Nanobody variants against a Verrucomicrobiota CRM domain-containing protein

The starting design was a nanobody set against two loops and a helix of a CRM domain-containing protein from Verrucomicrobiota. All structures and outcomes here were computed from models of the interface, not measured.

Target: MPTEITGSQKRQLRGLAQKLEPLLKIGKNGLSQAFIKSASETLDLHELVKVRFTEFKDERKELAKQLAEKTDAHLIAIVGHVAVFYRQNSDVEKRKIRLK

Starting nanobody: EVQVVESGGGLVQPGGSLRLSCAASGFTVSFSMVVIGWYRQAPGNQHERVAIIMPGDTTLYPDSVKGRFTISRDNAKNTGYLQMNSLKSEDTAVYYCATRSAYYDDEKMKYWGQGTQVTVSS

Co-folded model of the target and the binder:
């Protein structure tokens, strides 16, 4: 289960996310096992990741919740057709984001 | 042309189970790339989606049925299923199977069956 984050920390993460481009896209195959694995690996590298919905846009809230659960990540925000996820790297030496 | 036919409805006691089938024909794409949803409508109410299965087998359920209903499919038989367990009187409705190809740009369900009645009554 992911470590709880505060509302202040969520605001920090939303601010950081504004400058990011989506690294992942959810397409016609939805949340396939391959996509979930790729999302988890991307979270390990970047900790804060934007995912764009090119398909299943009406389901984006539910799909984002499922993705967060399946990757053990925090769903930070949904802005338009983009969802923002955060997962702190368990290896302290690999962490790139310092939550205040 | 795509045709969708539901079956498996009926009368069941509270706590019982039913399995609905959604036989599809006429898709020109692999059935694994068909989006299948189950919707229900009770008299006087609007349609409610109770399950959806997507390519890659992602499934979604509203809280009202989560843990009790399971959508699945058999791509070799071009058939979707809705397993309904622990049925309650509030599950009484006409159940519709709705489908579309994931390759079409319009995300609205396109092909609907005529519906099958499910009645949960003691």

Numbering is sequential along each chain, not an antibody scheme. The binder's CDR2 lay across target Leu31, Phe56, Glu59 and the helix carrying Glu62, Leu63 and Gln66. CDR1 also touched target Phe56, while CDR3 reached target Lys28 and the backbone of Phe56 and Lys57. Framework Arg49 formed salt bridges with target Glu59 and Glu62. Every edit below was to the binder, made on the running best and compared with it.

1. Tyr61→Arg and Arg100→Tyr changed residues that grazed target Glu62 and Phe56, respectively. The mutant ranked far lower than the start. It could not be placed reliably on the target, and neither edit could be blamed alone.

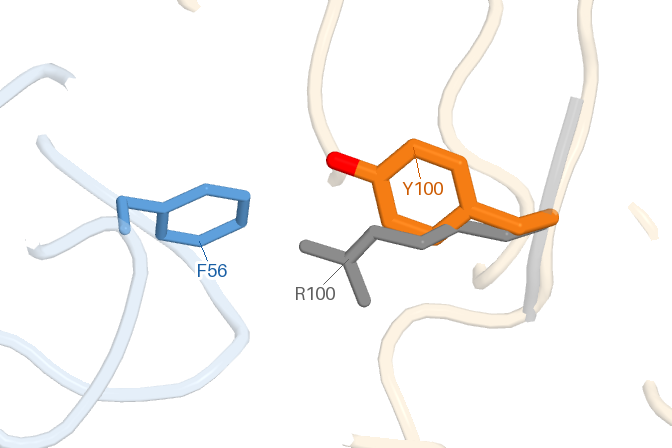
Arg100→Tyr near target Phe56, overlaid on the earlier pose, with the old side chain gray, the new orange and target residues blue. The close-ups each come from a single predicted structure, whose polar contacts are dashed; the text goes by what most predictions agree on, which may be fewer bonds.

2. Leu60→Ile altered a CDR2 residue lying against target Glu59, Glu62, Leu63 and Gln66. The modelled interface improved, and the edit was kept. Isoleucine retained all but Gln66. Binder Met33 gained target Lys28, and binder Pro55 gained Asn29 and Phe56, while binder Arg49 and Met54 lost some glutamate contacts. Branching nearer the backbone may have settled the nanobody toward the target's loops.

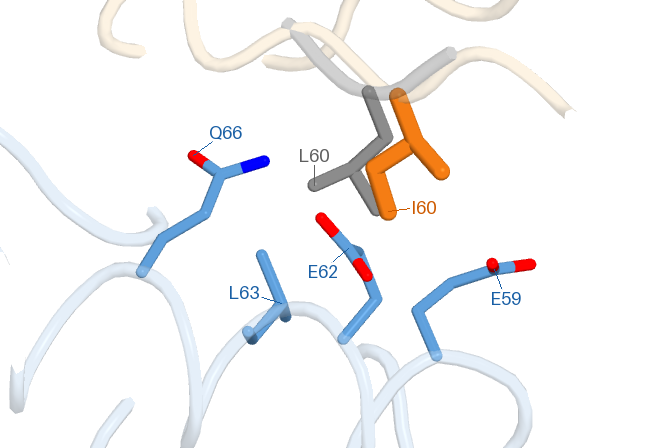
Leu60→Ile with target Glu59, Glu62, Leu63 and Gln66.

3. Arg100→Lys came with Glu107→Asp in CDR3. The arginine brushed target Phe56; the glutamate hydrogen-bonded to the backbone of target Phe56, Lys57 and Asp58, despite nearby negative charges. This mutant ranked lower. Lys100 had no stable contact, and Asp107 touched target Asp58 without those hydrogen bonds. Aspartate may have been too short, though either edit could have contributed.

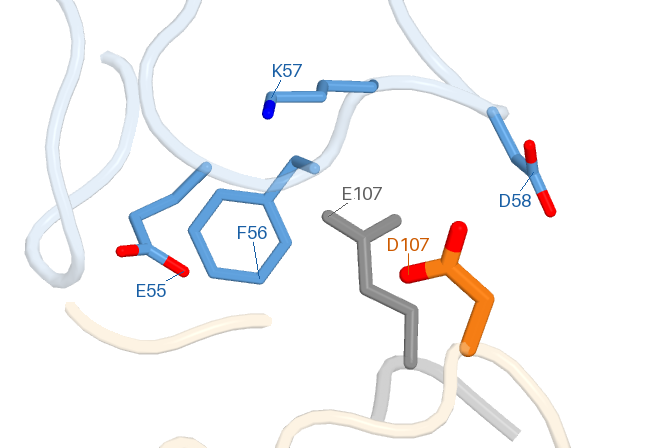
Glu107→Asp with target Glu55, Phe56, Lys57 and Asp58.

4. Gly56→Ala added a methyl group where CDR2 skimmed target Asn29, Leu31 and Ser32. It was predicted to be advantageous and joined Ile60 in the running best. Alanine rested against target Ser32, probably filling a small gap, although binder Ala102 lost its backbone hydrogen bond to target Lys28.

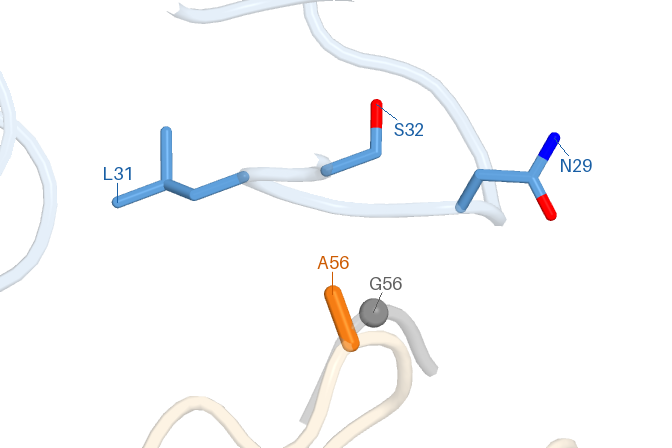
Gly56→Ala with target Asn29, Leu31 and Ser32.

5. Met54→Trp and Ala56→Val enlarged the CDR2 residues touching target Phe56 and Ser32, respectively. The modelled interface deteriorated sharply. No dependable pose emerged, perhaps because one or both side chains were too bulky.

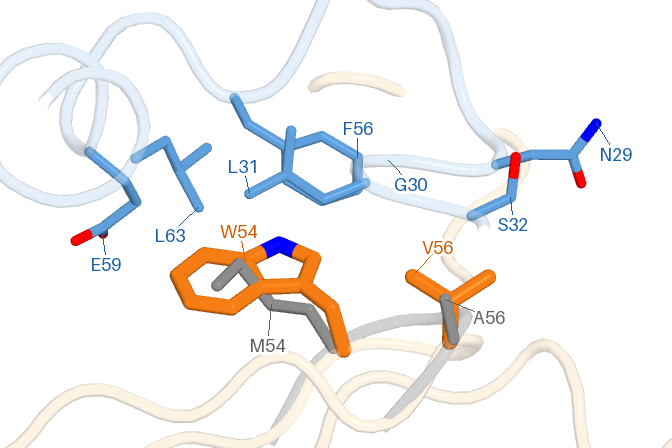
Met54→Trp and Ala56→Val near target Ser32 and Phe56, overlaid on the earlier pose.

6. Ile60→Ala trimmed the side chain against target Glu59 and Glu62, while Glu107→Arg replaced the glutamate holding the target's loop backbone. Together they were predicted to be very damaging. Ala60 kept only target Glu62. Arg107 traded the hydrogen bonds for a salt bridge to target Asp58, and binder Lys66 paired with Glu62. The new charge pairs apparently could not repay the lost packing and hydrogen bonds.

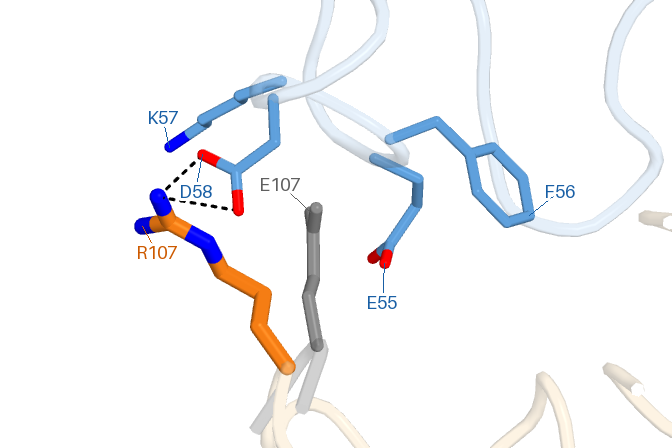
Glu107→Arg with target Glu55, Phe56, Lys57 and Asp58.

7. Ala56→Thr replaced the methyl group resting on target Ser32. The mutant ranked far lower and had no trustworthy pose. Threonine branches like valine, suggesting that the space beside this target loop admitted little more than alanine.

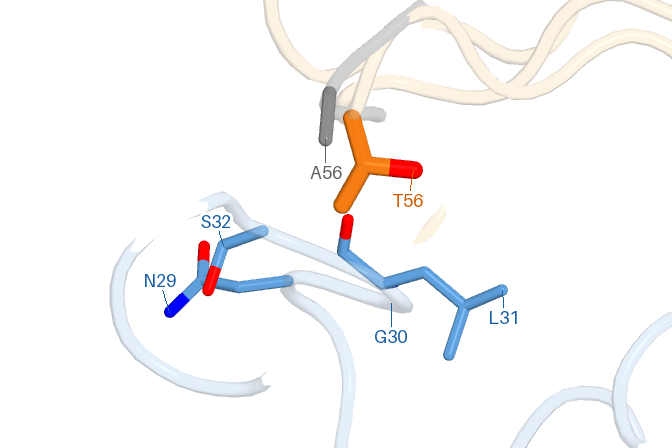
Ala56→Thr near target Asn29 to Ser32, overlaid on the earlier pose.

8. Ile52→Arg put a positive charge at a CDR2 position just touching target Glu59. The modelled interface deteriorated, even though arginine formed salt bridges with target Asp58 and Glu59. Stripping water from these charges, or losing isoleucine's support of CDR2, may have cost more than the pairs returned.

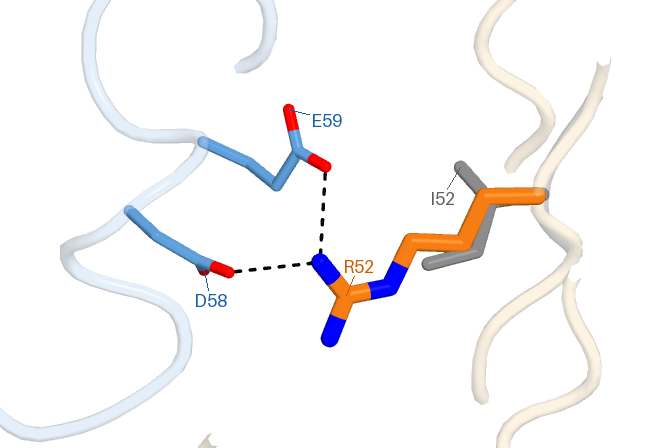
Ile52→Arg with target Asp58 and Glu59.

9. Pro55→Ala removed the CDR2 ring lying against target Asn29 and Phe56. This was predicted to be severely damaging, and the binder's placement became uncertain. Proline probably supplied both a packing surface and a backbone restraint that shaped the loop.

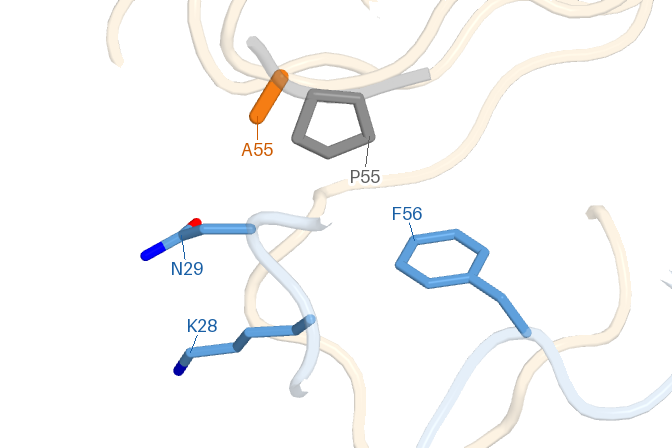
Pro55→Ala with target Lys28, Asn29 and Phe56.

10. Thr58→Tyr changed a CDR2 residue in light contact with target Leu31, Leu63 and Gln66. The mutant ranked much lower, with no well-defined complex. An aromatic ring may not have fitted between the target's loop and helix.

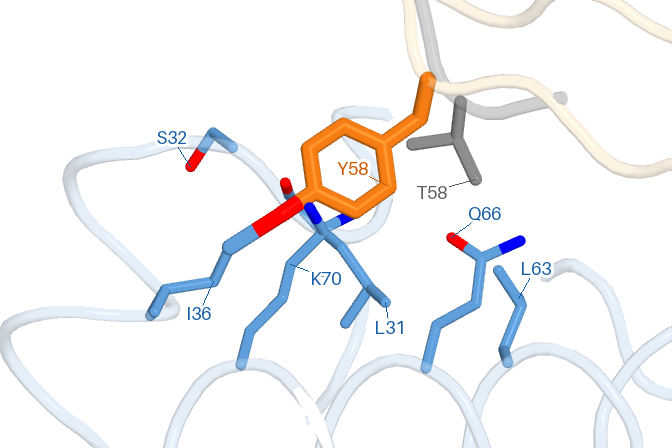
Thr58→Tyr with target Leu31, Leu63, Gln66 and their neighbours.

11. Arg100→Leu replaced the CDR3 arginine at the edge of target Phe56. The modelled interface deteriorated badly, leaving no reliable pose. So slight a contact does not explain this; arginine may have helped maintain the shape of CDR3.

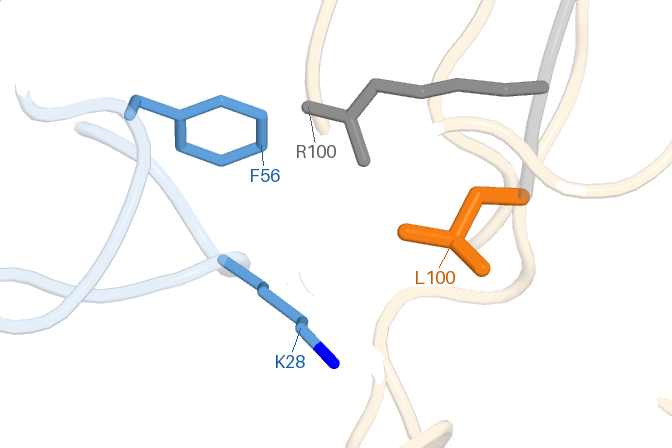
Arg100→Leu with target Lys28 and Phe56.

12. Met54→Asp exchanged the methionine on target Phe56 for a short acid. The edit was predicted to be highly damaging, and the model found no convincing arrangement. A carboxylate was probably ill suited to a hydrophobic patch bordered by target Glu59.

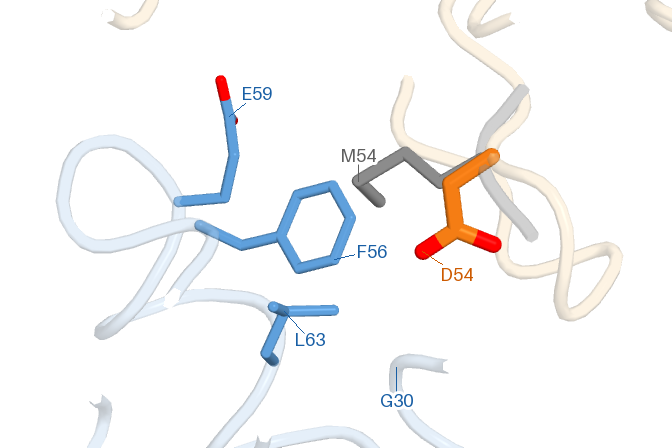
Met54→Asp near target Phe56, Glu59 and Leu63, overlaid on the earlier pose.

13. Met33→Phe changed the CDR1 contact with target Lys28, and Pro55→Tyr the CDR2 contact with target Asn29 and Phe56. The mutant ranked far lower and could not be positioned with confidence. Given mutant 9, losing proline may have been enough, so phenylalanine's effect remained unknown.

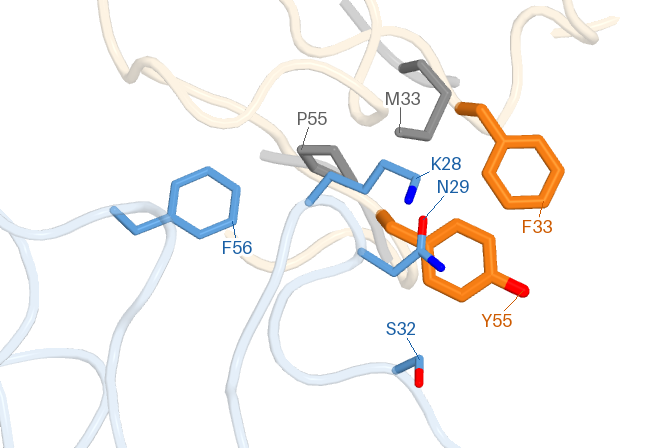
Met33→Phe and Pro55→Tyr with target Lys28, Asn29, Ser32 and Phe56.

14. Met33→Leu put a branched side chain where methionine lay against target Lys28. The modelled interface deteriorated greatly. Leucine lost that contact and only grazed target Asn29, suggesting that hydrophobicity could not substitute for methionine's reach and flexibility.

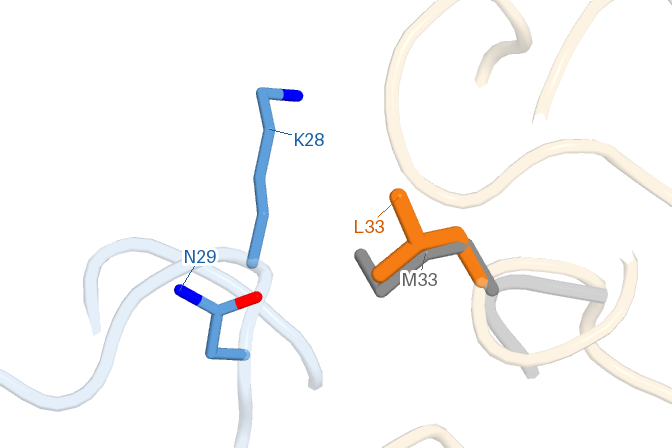
Met33→Leu with target Lys28 and Asn29.

15. Met54→Leu and Tyr103→Trp altered residues resting on target Phe56 and Lys28, respectively. The mutant ranked higher, and both edits entered the running best. Leu54 kept target Phe56 and added Leu63, while Trp103 stayed against target Lys28 and gained a backbone hydrogen bond to it. Fuller hydrophobic packing, the new bond or both could account for the gain.

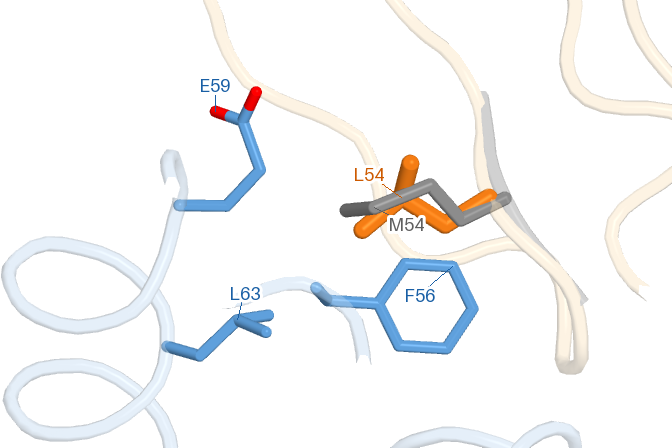
Met54→Leu with target Phe56, Glu59 and Leu63.

16. Tyr104→Asp changed a CDR3 residue with no persistent target contact. It was predicted to be tolerated, ranking about level, and was not kept. Aspartate brushed target Lys28, while binder Trp103 lost its hydrogen bond there, so that bond may not have been essential.

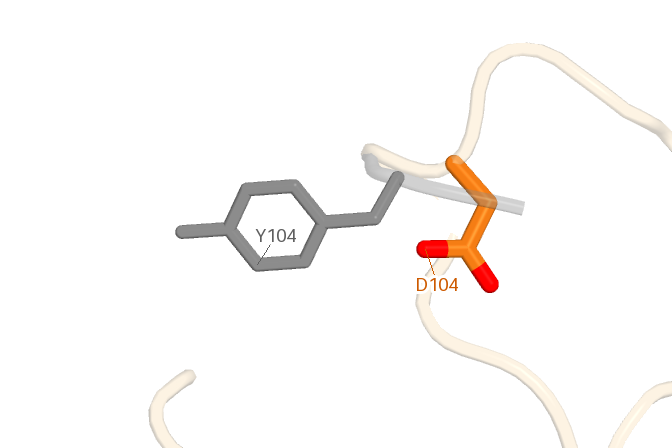
Tyr104→Asp, with no target residue near enough to draw.

17. Met33→Asp placed an acid at the position touching target Lys28. The mutant ranked lower. Despite the opposite charges, aspartate made no lasting contact with the target, probably because it could not reach.

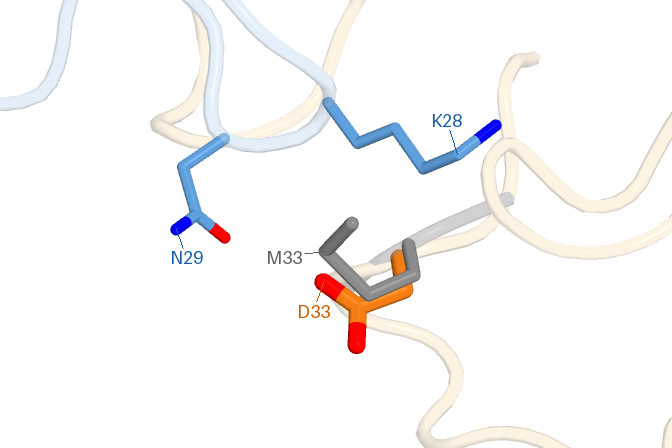
Met33→Asp with target Lys28 and Asn29.

18. Ile60→Arg introduced a positive charge where isoleucine met target Glu59 and Glu62. The modelled interface deteriorated severely, with no credible pose remaining. The site seemed to call for compact packing against these glutamates more than for an opposite charge.

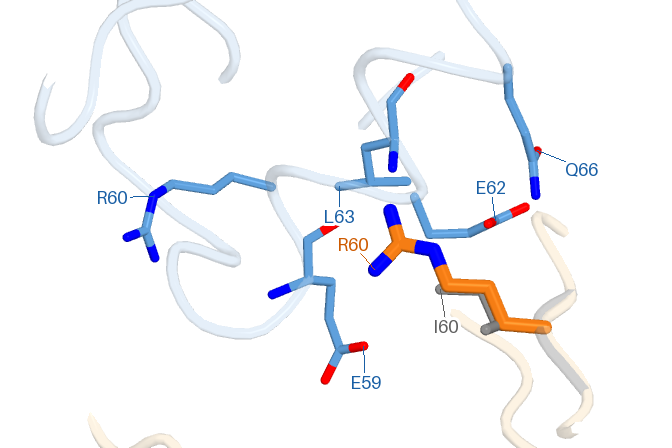
Ile60→Arg near target Glu59, Glu62, Leu63 and Gln66, overlaid on the earlier pose.

19. Met33→Asn swapped the methionine on target Lys28 for a neutral amide. It was predicted to be damaging. Like aspartate, asparagine held no stable contact, pointing to lost reach more than charge. The contacts do not explain why leucine's setback, on an earlier running best, was larger.

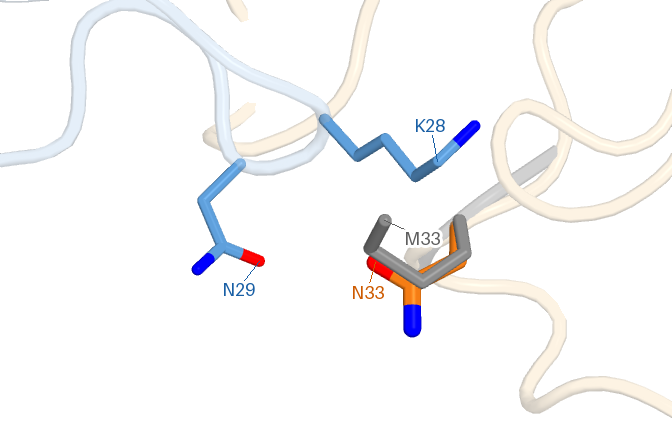
Met33→Asn with target Lys28 and Asn29.

The best design overall was mutant 15, carrying Met54→Leu, Gly56→Ala, Leu60→Ile and Tyr103→Trp. It ranked far higher than the start, and its interface was predicted with confidence.

Final nanobody: EVQVVESGGGLVQPGGSLRLSCAASGFTVSFSMVVIGWYRQAPGNQHERVAIILPADTTIYPDSVKGRFTISRDNAKNTGYLQMNSLKSEDTAVYYCATRSAWYDDEKMKYWGQGTQVTVSS

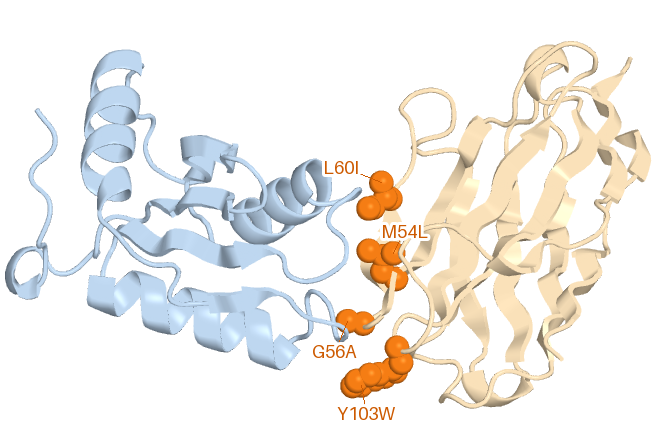
The final complex, with the target pale blue, the binder pale orange and side chains that differ from the start as orange spheres.

Against this target, the predictions favored a compact, closely fitting CDR2. That meant an aliphatic residue such as Leu54 on target Phe56 and Leu63, Pro55 on target Asn29 and Phe56, a small Ala56 beside target Ser32, and Ile60 against target Glu59 and Glu62. Around target Lys28 they favored the binder's long, flexible Met33 and an aromatic at position 103, although Trp103 was assessed only together with Leu54.

The preferred model also retained polar anchors: binder Arg49 paired with target Glu59, binder Thr59 made a backbone hydrogen bond to target Gln66, and binder Glu107 held the backbone of target Phe56 and Lys57. Binder Arg100 appeared worth keeping despite its slight contact, whereas position 104 accepted aspartate. The predictions disfavored extra bulk at binder positions 56 and 58, an acid at 54, shorter side chains at 33, and arginine at 52 or 60, however acidic the facing surface.